The target is the putative catalytic core domain-containing protein of the NTP pyrophosphohydrolase MazG type, from Pseudomonadota.

Target sequence: MQILKDLPPGTIWPHLLEAIEVNVLSDLRSYAQSKQNDVERGADTPDLAALLVDKYCEGLAVALRIAGIDSSVRQEGDRLCRVIDAKFDEHRQARWAARPCSLNY

Starting binder sequence: MRRRRRRRALRAIDKVIELYEEHGMSPGIAIQIIGVIAAQAGADEEELKEILKEFKEIVKTQGNKVDEEAFQNMKEEVLEDYKELRKER

Folding the sequences together gives this model.
């Protein structure tokens, strides 16, 4: 956590920092899509998918904090977890509404 | 790089490797973060290459298949960005 405090000015360059942000967000989004695909094929539950995305994002966020890199990765991870929750809650409600009334008792 | 900064950088890199091992971070992302830590500590090109080589061996030792092309591409991108920074004045 203190490495940036000890570094000479100018040891970080904008190109590397910009590339890391883009690559990390792309990697997180790909991971989240993979977990959504696992739910759709019946391998995982929506709750597990959201948990895995949250944990993956946590690891990325901590690693970036160790490197002293400001990023929106935690914010994006939270957004992706909400997308997963909404996607499968909507599908669950649609299935419930389509069931015969005798089953909805 | 200086001895004190080197020690702090290696400790930070060890924590990133631990996160990679425990949380499943992609090796390509881990390489970039490790490269930033090393560059911030003043590592020269040879020190950076050695650090990245050691991380690659850790990835192989975990028994996970390493996408060698993706790994090499990310390593090359980090090294190229490092070289460009040293050229900019």
């Amino acid at each position: 956590m203190q490495i940036l405090k000890d570094l000479p000015p100018g040891t970080i360059w904008p190109h590397l920092l910009e590339a890391i942000e883009v690559n990390v967000l792309s990697d997180l989004r790909s991971y989240a899509q993979s977990k959504q695909n696992d739910v759709e094929r019946g391998a995982d539950t929506p709750d597990l998918a959201a948990l895995l995305v949250d944990k993956y994002c946590e690891g990325l966020a901590v690693a970036l904090r160790i490197a002293g890199i400001d990023s929106s990765v935690r914010q994006e991870g939270d957004r992706l977890c909400r997308v997963i929750d909404a996607k499968f809650d909507e599908h669950r409600q649609a299935r419930w509404a389509a069931r015969p009334c005798s089953l909805n008792y | 790089m200086r001895r004190r900064r080197r020690r702090r950088a290696l400790r930070a890199i060890d924590k990133v490797i631990e996160l990679y091992e425990e949380h499943g971070m992609s090796p390509g992302i881990a390489i970039q973060i490790i490269g930033v830590i090393a560059a911030q500590a003043g590592a020269d090109e040879e020190e950076l290459k050695e650090i990245l080589k050691e991380f690659k061996e850790i990835v192989k030792t975990q028994g996970n298949k390493v996408d060698e092309e993706a790994f090499q591409n990310m390593k090359e991108e980090v090294l190229e960005d490092y070289k460009e920074l040293r050229k900019e004045r």

All structures and binding effects here, however plausible, are computed rather than measured.

## Trial 1: position 29

Ile29Lys alters a residue in the binder's second helix that rests against target Asn23, Val24 and Asp27. Predicted affinity falls sharply, and the model finds no reliable binding arrangement. Although lysine could in principle pair with target Asp27, the site probably needs a branched nonpolar group. The starting design remains the parent, the best design so far, on which the next trial is built.

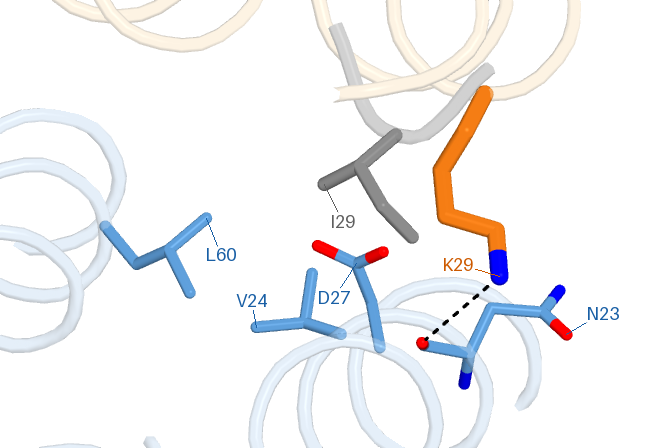
Ile29Lys near target Asn23, Val24 and Asp27, with the old side chain gray, the new one orange and target residues blue. Each close-up shows one of several predicted models, with close polar atoms joined by dashes; some don't hold up in repeat predictions, and the text doesn't count them.

## Trial 2: positions 15 and 85

Lys15Met/Leu85Arg replaces a first-helix lysine touching target Ile66 and a third-helix leucine touching target Trp13. The calculation strongly disfavors the pair, which is dropped. No dependable complex emerges. Exchanging a nonpolar contact for a charge at 85 may be costly, but the two effects cannot be separated.

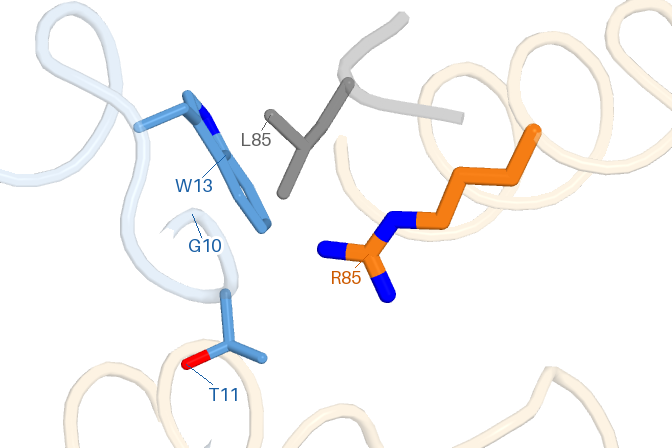
Leu85Arg, laid onto the parent's pose, near target Gly10, Thr11 and Trp13.

## Trial 3: position 88

Glu88His lies in the binder's tail, where glutamate has no persistent contact with the target. The replacement is predicted to be tolerated, without gain, and is not kept. Histidine also makes no lasting contact, which may explain the indifference. Elsewhere, binder Gln40 loses its contact with target Ile12 and its hydrogen bond to the target Ala67 backbone.

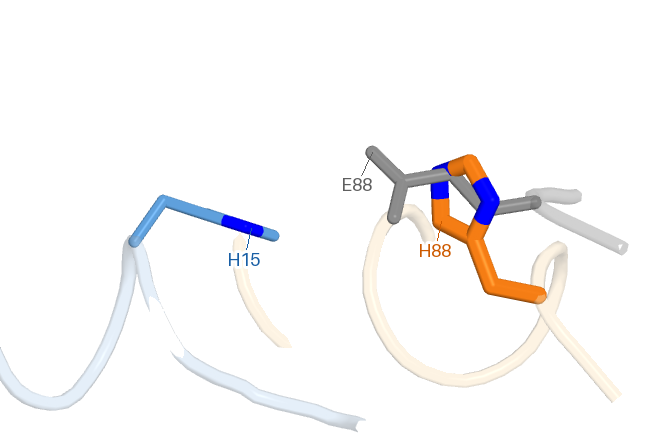
Glu88His near target His15.

## Trial 4: positions 12, 15, 25 and 85

Ala12Glu/Lys15Glu/Met25Ile/Leu85Val spans several parts of the binder. Ala12 grazes target Ile3 and Ile66, Lys15 touches target Ile66, Met25 reaches from a loop to target Leu60, and Leu85 meets target Trp13. The variant is predicted to bind more tightly and becomes the parent.

Both glutamates lie against target Ile66, presumably through their methylene groups. Binder Ile25 covers target Gly59 as well as Leu60, and Val85 retains target Trp13. Binder His23 gains a contact with target Glu58 and a hydrogen bond to the target Lys55 backbone, while binder Val16 and Gln40 lose target Ala63 and Ile12, respectively. A closer fit around the loop may help, though no single replacement can be credited.

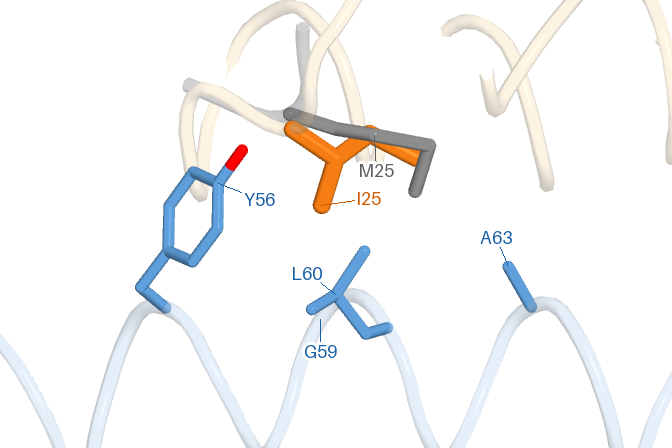
Met25Ile beside target Tyr56, Gly59, Leu60 and Ala63.

## Trial 5: position 39

Ala39Leu enlarges a second-helix residue that sits against target Trp13. Predicted affinity is essentially unchanged, and the parent stays. Leucine only brushes target Leu16, and the binder loses contacts from His23, Asp81 and Tyr82 to target Glu58, His15 and Trp13, respectively. The added bulk seems to fit without supplying useful packing.

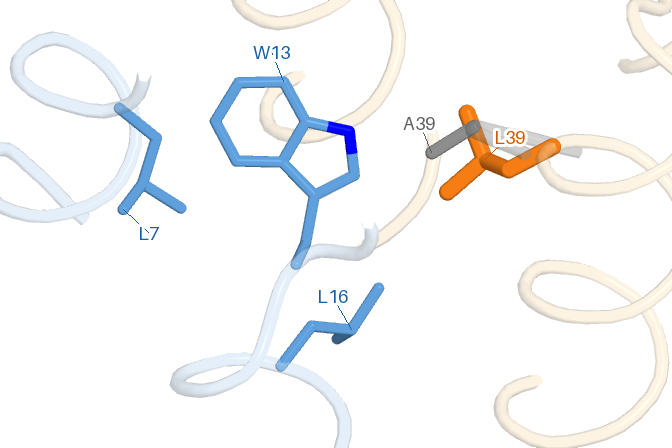
Ala39Leu near target Leu7, Trp13 and Leu16.

## Trial 6: position 37

Ile37Met changes the second-helix residue facing target Ala67. By the model, this variant is far less likely to bind, and it is discarded. Methionine still touches target Ala67, and the only loss is between binder Asp81 and target His15, so the contacts explain little. Isoleucine's more rigid, branched shape may matter.

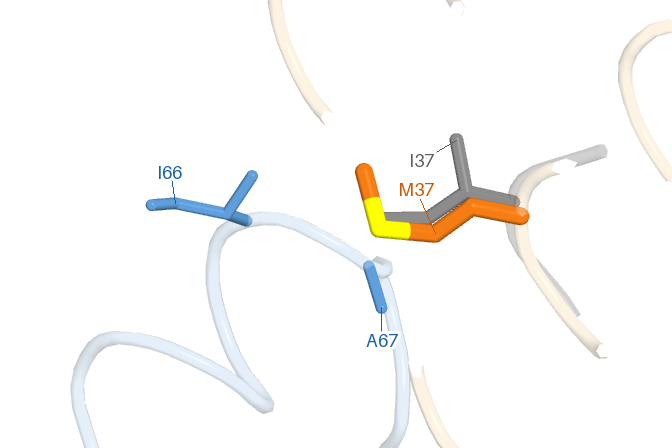
Ile37Met beside target Ile66 and Ala67.

## Trial 7: position 12

Glu12Phe puts an aromatic ring in place of the glutamate lying on target Ile66. The replacement is predicted to be very damaging and is not retained. Phenylalanine keeps the same partner, leaving the cause unclear. A nonpolar neighbor evidently does not guarantee that a more hydrophobic side chain will be favored.

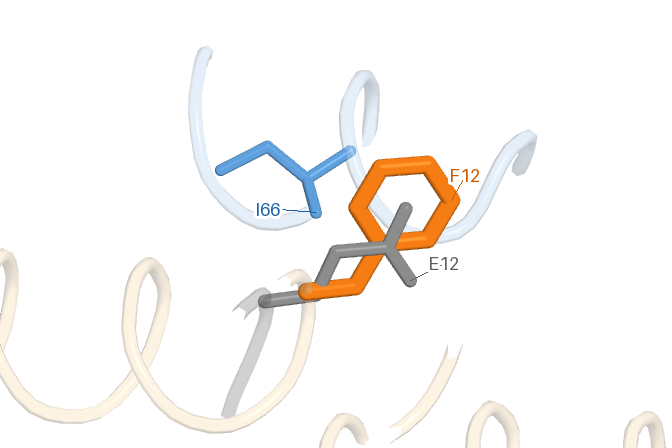
Glu12Phe beside target Ile66.

## Trial 8: positions 12, 33, 36 and 47

In Glu12Ile/Ile33Leu/Val36Thr/Glu47Gln, the first three positions face the target. Binder Glu12 touches target Ile66, Ile33 meets target Ile20, Ala63 and Leu64, and Val36 meets target Leu16, Leu17 and Ile69. Binder Glu47 has no regular partner. Predicted affinity drops steeply, so the parent is kept. The binder cannot be placed with confidence. A hydroxyl among nonpolar residues at 36 and altered branching at 33 are plausible but unseparated causes.

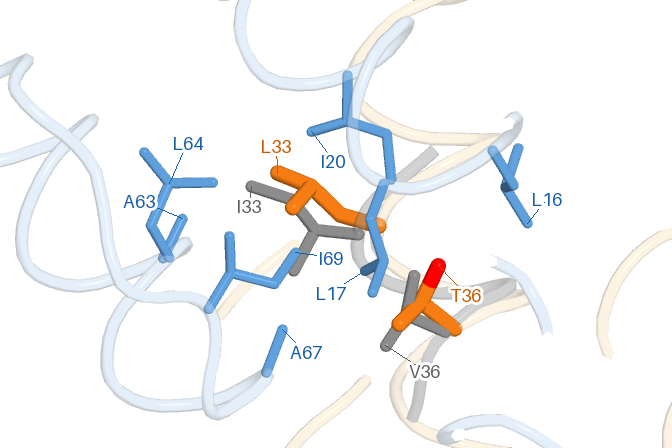
Val36Thr and Ile33Leu among target Leu16, Leu17, Ile20, Ala63, Leu64 and Ile69.

## Trial 9: position 36

Val36Gly removes the side chain that contacts target Leu16, Leu17 and Ile69. The variant is predicted to bind much more weakly and is set aside. Glycine retains only a glancing contact with target Leu16. Binder Val16 regains target Ala63, while binder His23 loses target Glu58. The replacement probably leaves a hydrophobic cavity and may also loosen the second helix.

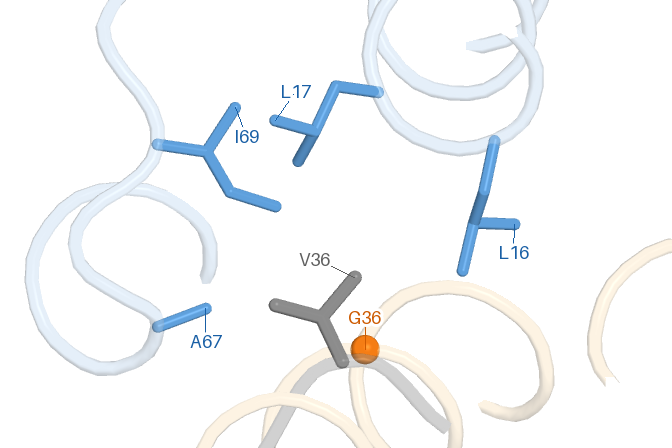
Val36Gly near target Leu16, Leu17, Ala67 and Ile69.

## Trial 10: positions 37 and 39

Ile37Met/Ala39Tyr alters the binder residues touching target Ala67 and Trp13, respectively. The combination is heavily disfavored by the calculation and goes no further. Methionine keeps its partner, tyrosine meets target Leu17, and the binder shifts, separating its Val16 from target Ile66 and its Ile29 from target Leu60. Ile37Met alone carries a large predicted penalty, so tyrosine need not be responsible.

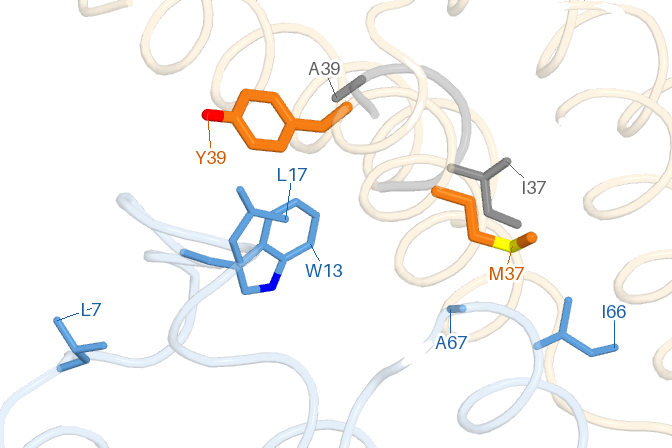
Ala39Tyr and Ile37Met near target Trp13, Leu17, Ile66 and Ala67.

## Trial 11: position 23

His23Tyr affects a first-helix residue that lies against target Lys55, Glu58 and Gly59 and hydrogen-bonds to the Lys55 backbone. Predicted affinity rises, and this variant becomes the parent. Tyrosine keeps all three neighbors but not the hydrogen bond. Its larger ring probably covers more of the flat surface that target Gly59, having no side chain, leaves open.

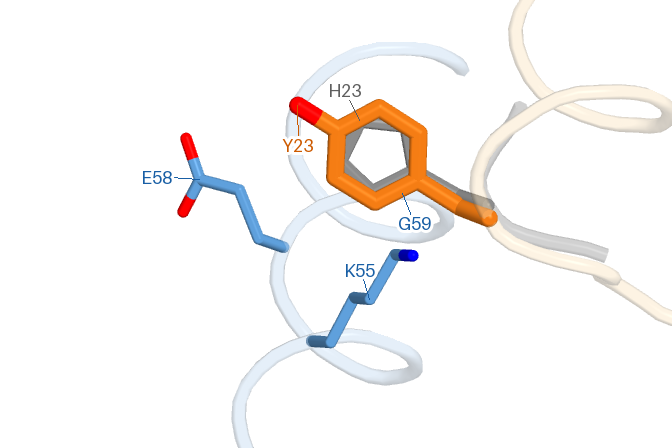
His23Tyr beside target Lys55, Glu58 and Gly59.

## Trial 12: positions 15 and 25

Glu15Asp/Ile25Thr shortens two binder residues: Glu15, which just reaches target Ile66, and Ile25, which covers target Tyr56, Gly59 and Leu60. The model makes binding much less likely, and neither is kept. Aspartate still skims target Ile66, but threonine only grazes target Tyr56 and Leu60. The binder moves, its Tyr23 leaving target Glu58 and its Val16 gaining target Ala63. Lost nonpolar packing at 25 is a likely cause, though it is not isolated.

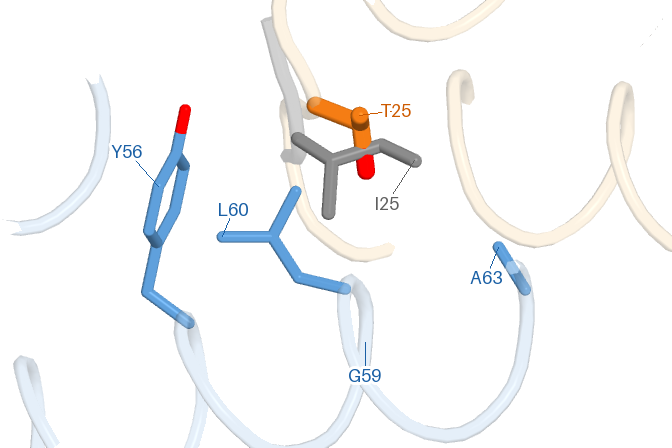
Ile25Thr near target Tyr56, Gly59, Leu60 and Ala63.

## Trial 13: positions 19 and 40

Leu19Val/Gln40Arg replaces a first-helix leucine touching target Val62 and Ala63 and a second-helix glutamine touching target Leu4. The pair is predicted to be advantageous and is carried forward in a new parent. The binder settles differently: Val19 meets target Gly59 and Val62, and Arg40 hydrogen-bonds to the target Ala67 backbone, while binder Tyr82 and Val85 leave target Trp13. Target Ala67 ends a helix, where free carbonyl groups suit a positive hydrogen-bond donor. That interaction, the smaller residue at 19, or both may explain the gain.

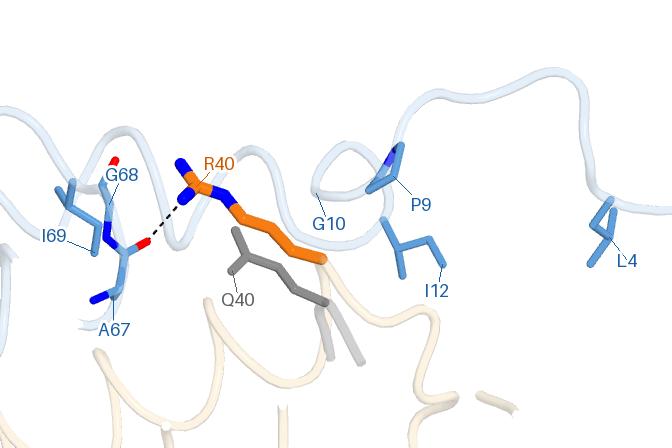
Gln40Arg near target Leu4, Ala67, Gly68 and Ile69.

## Trial 14: positions 32 and 77

Gln32Trp/Glu77Val changes a second-helix glutamine that contacts target Leu16 and Ile20 and hydrogen-bonds to target Asn23, and a third-helix glutamate that brushes target Lys55. The variant is predicted to bind more weakly, leaving the parent in place. In a shifted complex, tryptophan meets target Leu16, Ala19 and Ile20, and valine has no stable partner. Losing the bond to target Asn23 may outweigh the added nonpolar surface, although the lost charge at 77 could contribute.

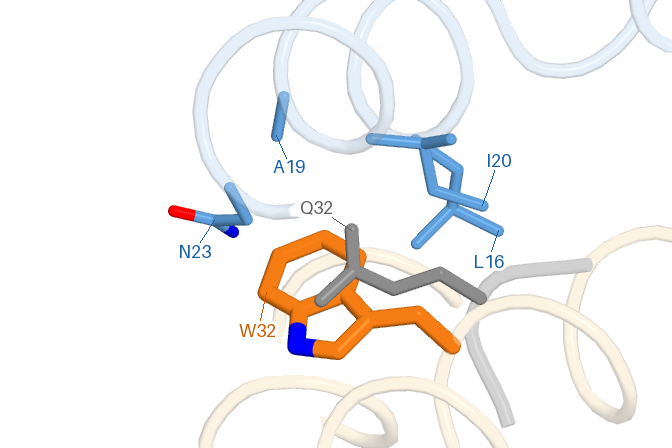
Gln32Trp beside target Leu16, Ala19, Ile20 and Asn23.

## Trial 15: positions 25 and 40

Ile25Tyr/Arg40Met replaces the isoleucine on target Tyr56, Gly59 and Leu60 and the arginine bonded to the target Ala67 backbone. Predicted affinity falls, and both replacements are dropped. As the binder repositions, tyrosine adds target Ala63 and binder Val85 regains target Trp13, but methionine only skims target Leu4 and Trp13. The missing hydrogen bond is a reasonable explanation, though tyrosine's bulk may also cost something.

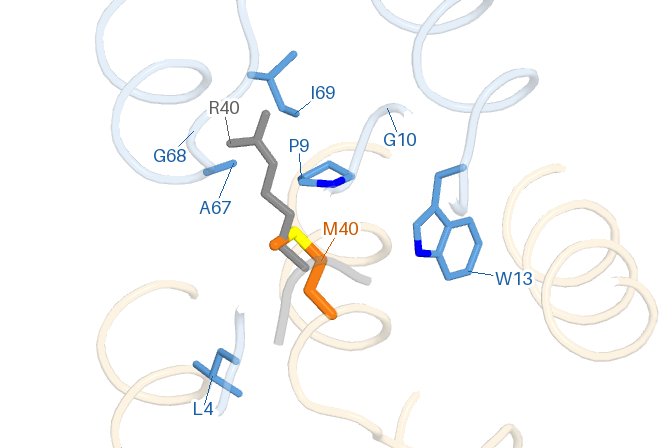
Arg40Met near target Leu4, Trp13, Ala67 and Ile69.

## Trial 16: positions 16, 36, 40 and 78

Val16Tyr/Val36Phe/Arg40His/Val78Leu involves all three binder helices. Val16 touches target Ile66, Val36 sits among target Leu16, Leu17, Ile20 and Ile69, Arg40 bonds to target Ala67, and Val78 meets target Leu48 and Leu51. The set is predicted to be severely damaging and is rejected. No credible docking arrangement results. Enlarging three valines together may overcrowd the interface, but individual effects are unknown.

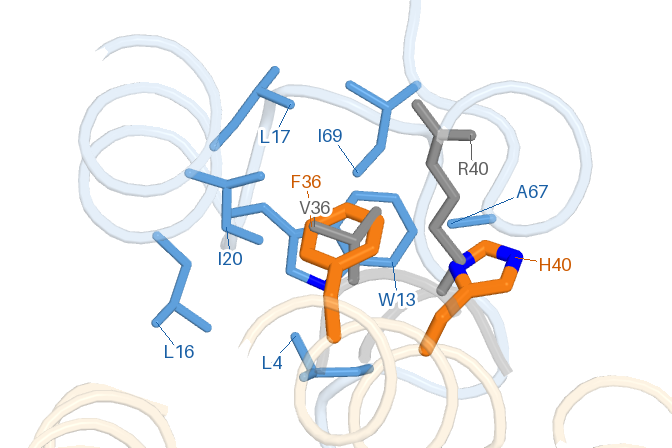
Val36Phe and Arg40His near target Leu16, Leu17, Ile20, Ala67 and Ile69.

## Trial 17: positions 16, 39, 74 and 75

Val16Ala/Ala39Val/Met74Ile/Lys75Arg alters binder residues that touch target Ile66, Trp13, Lys55 and, lightly, Leu52, in that order. The calculation disfavors the variant, so the parent stands. Alanine only grazes target Ile66, valine keeps target Trp13, and both third-helix positions disengage. The binder shifts, its Val85 gaining target Trp13 and its Gln32 losing packing against target Asn23. Several small losses probably add up.

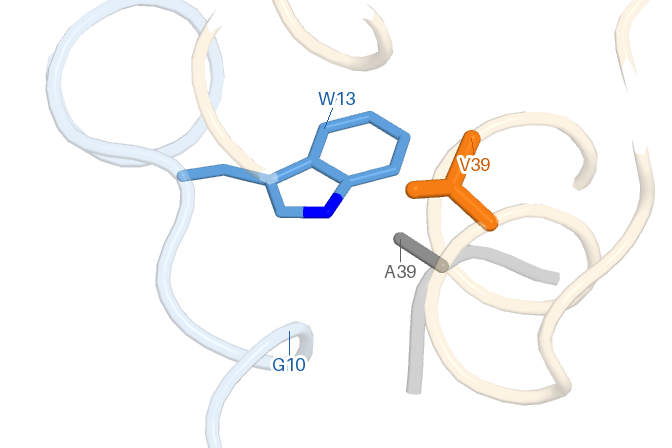
Ala39Val beside target Gly10 and Trp13.

## Trial 18: positions 16 and 78

Val16Gln/Val78Thr puts polar groups in place of binder valines that contact target Ile66 and target Leu48 and Leu51, respectively. By the model, the variant is less likely to bind, and it is not adopted. Glutamine touches target Ala63 and hydrogen-bonds to its backbone, whereas threonine makes no sustained contact. The new bond apparently fails to repay the nonpolar packing lost at the two sites.

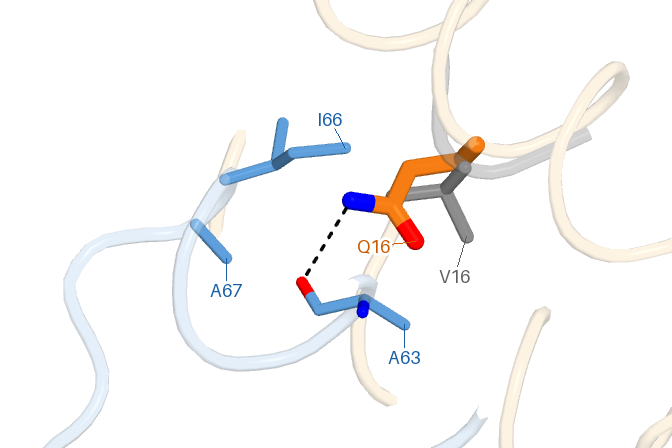
Val16Gln near target Ala63, Ile66 and Ala67.

## The final design

The best design comes from trial 13 and carries Ala12Glu/Lys15Glu/Leu19Val/His23Tyr/Met25Ile/Gln40Arg/Leu85Val. It is predicted to bind far more tightly than the starting design, with a confidently modelled interface.

Final binder sequence: MRRRRRRRALREIDEVIEVYEEYGISPGIAIQIIGVIAARAGADEEELKEILKEFKEIVKTQGNKVDEEAFQNMKEEVLEDYKEVRKER

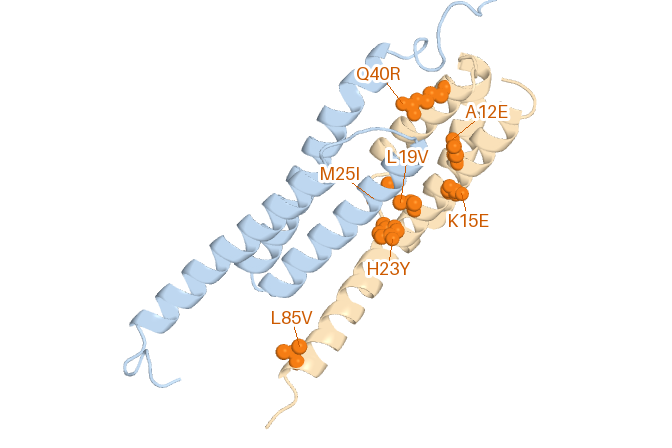
The final complex, with the target pale blue, the binder pale orange and side chains that differ from the start as orange spheres.

## What the target wants

The predictions favor branched nonpolar side chains along the binder's second helix: Ile29 against target Val24 and Leu60, Ile33 against target Ala63 and Leu64, Val36 among target Leu16, Leu17, Ile20 and Ile69, and Ile37 against target Ala67. Single replacements support this at 29, 36 and 37, where lysine, glycine and methionine, respectively, carry large predicted penalties.

Around target Gly59, the calculation prefers a broad aromatic ring at binder position 23. Support for binder Val19 and Ile25 there comes only from combined replacements, as does support for Val16 on target Ile66, Met74 on target Lys55 and Val78 on target Leu48 and Leu51.

The favored design also has hydrogen bonds from binder Gln32 to target Asn23, and from the binder Ser26 backbone and Arg40 to target Tyr56 and Ala67, respectively. Glutamates suit binder positions 12 and 15, and positions 39 and 88 allow some variation. The predictions argue against phenylalanine at 12, against enlarging several close-packed valines together, and against trading nonpolar contacts for polar ones.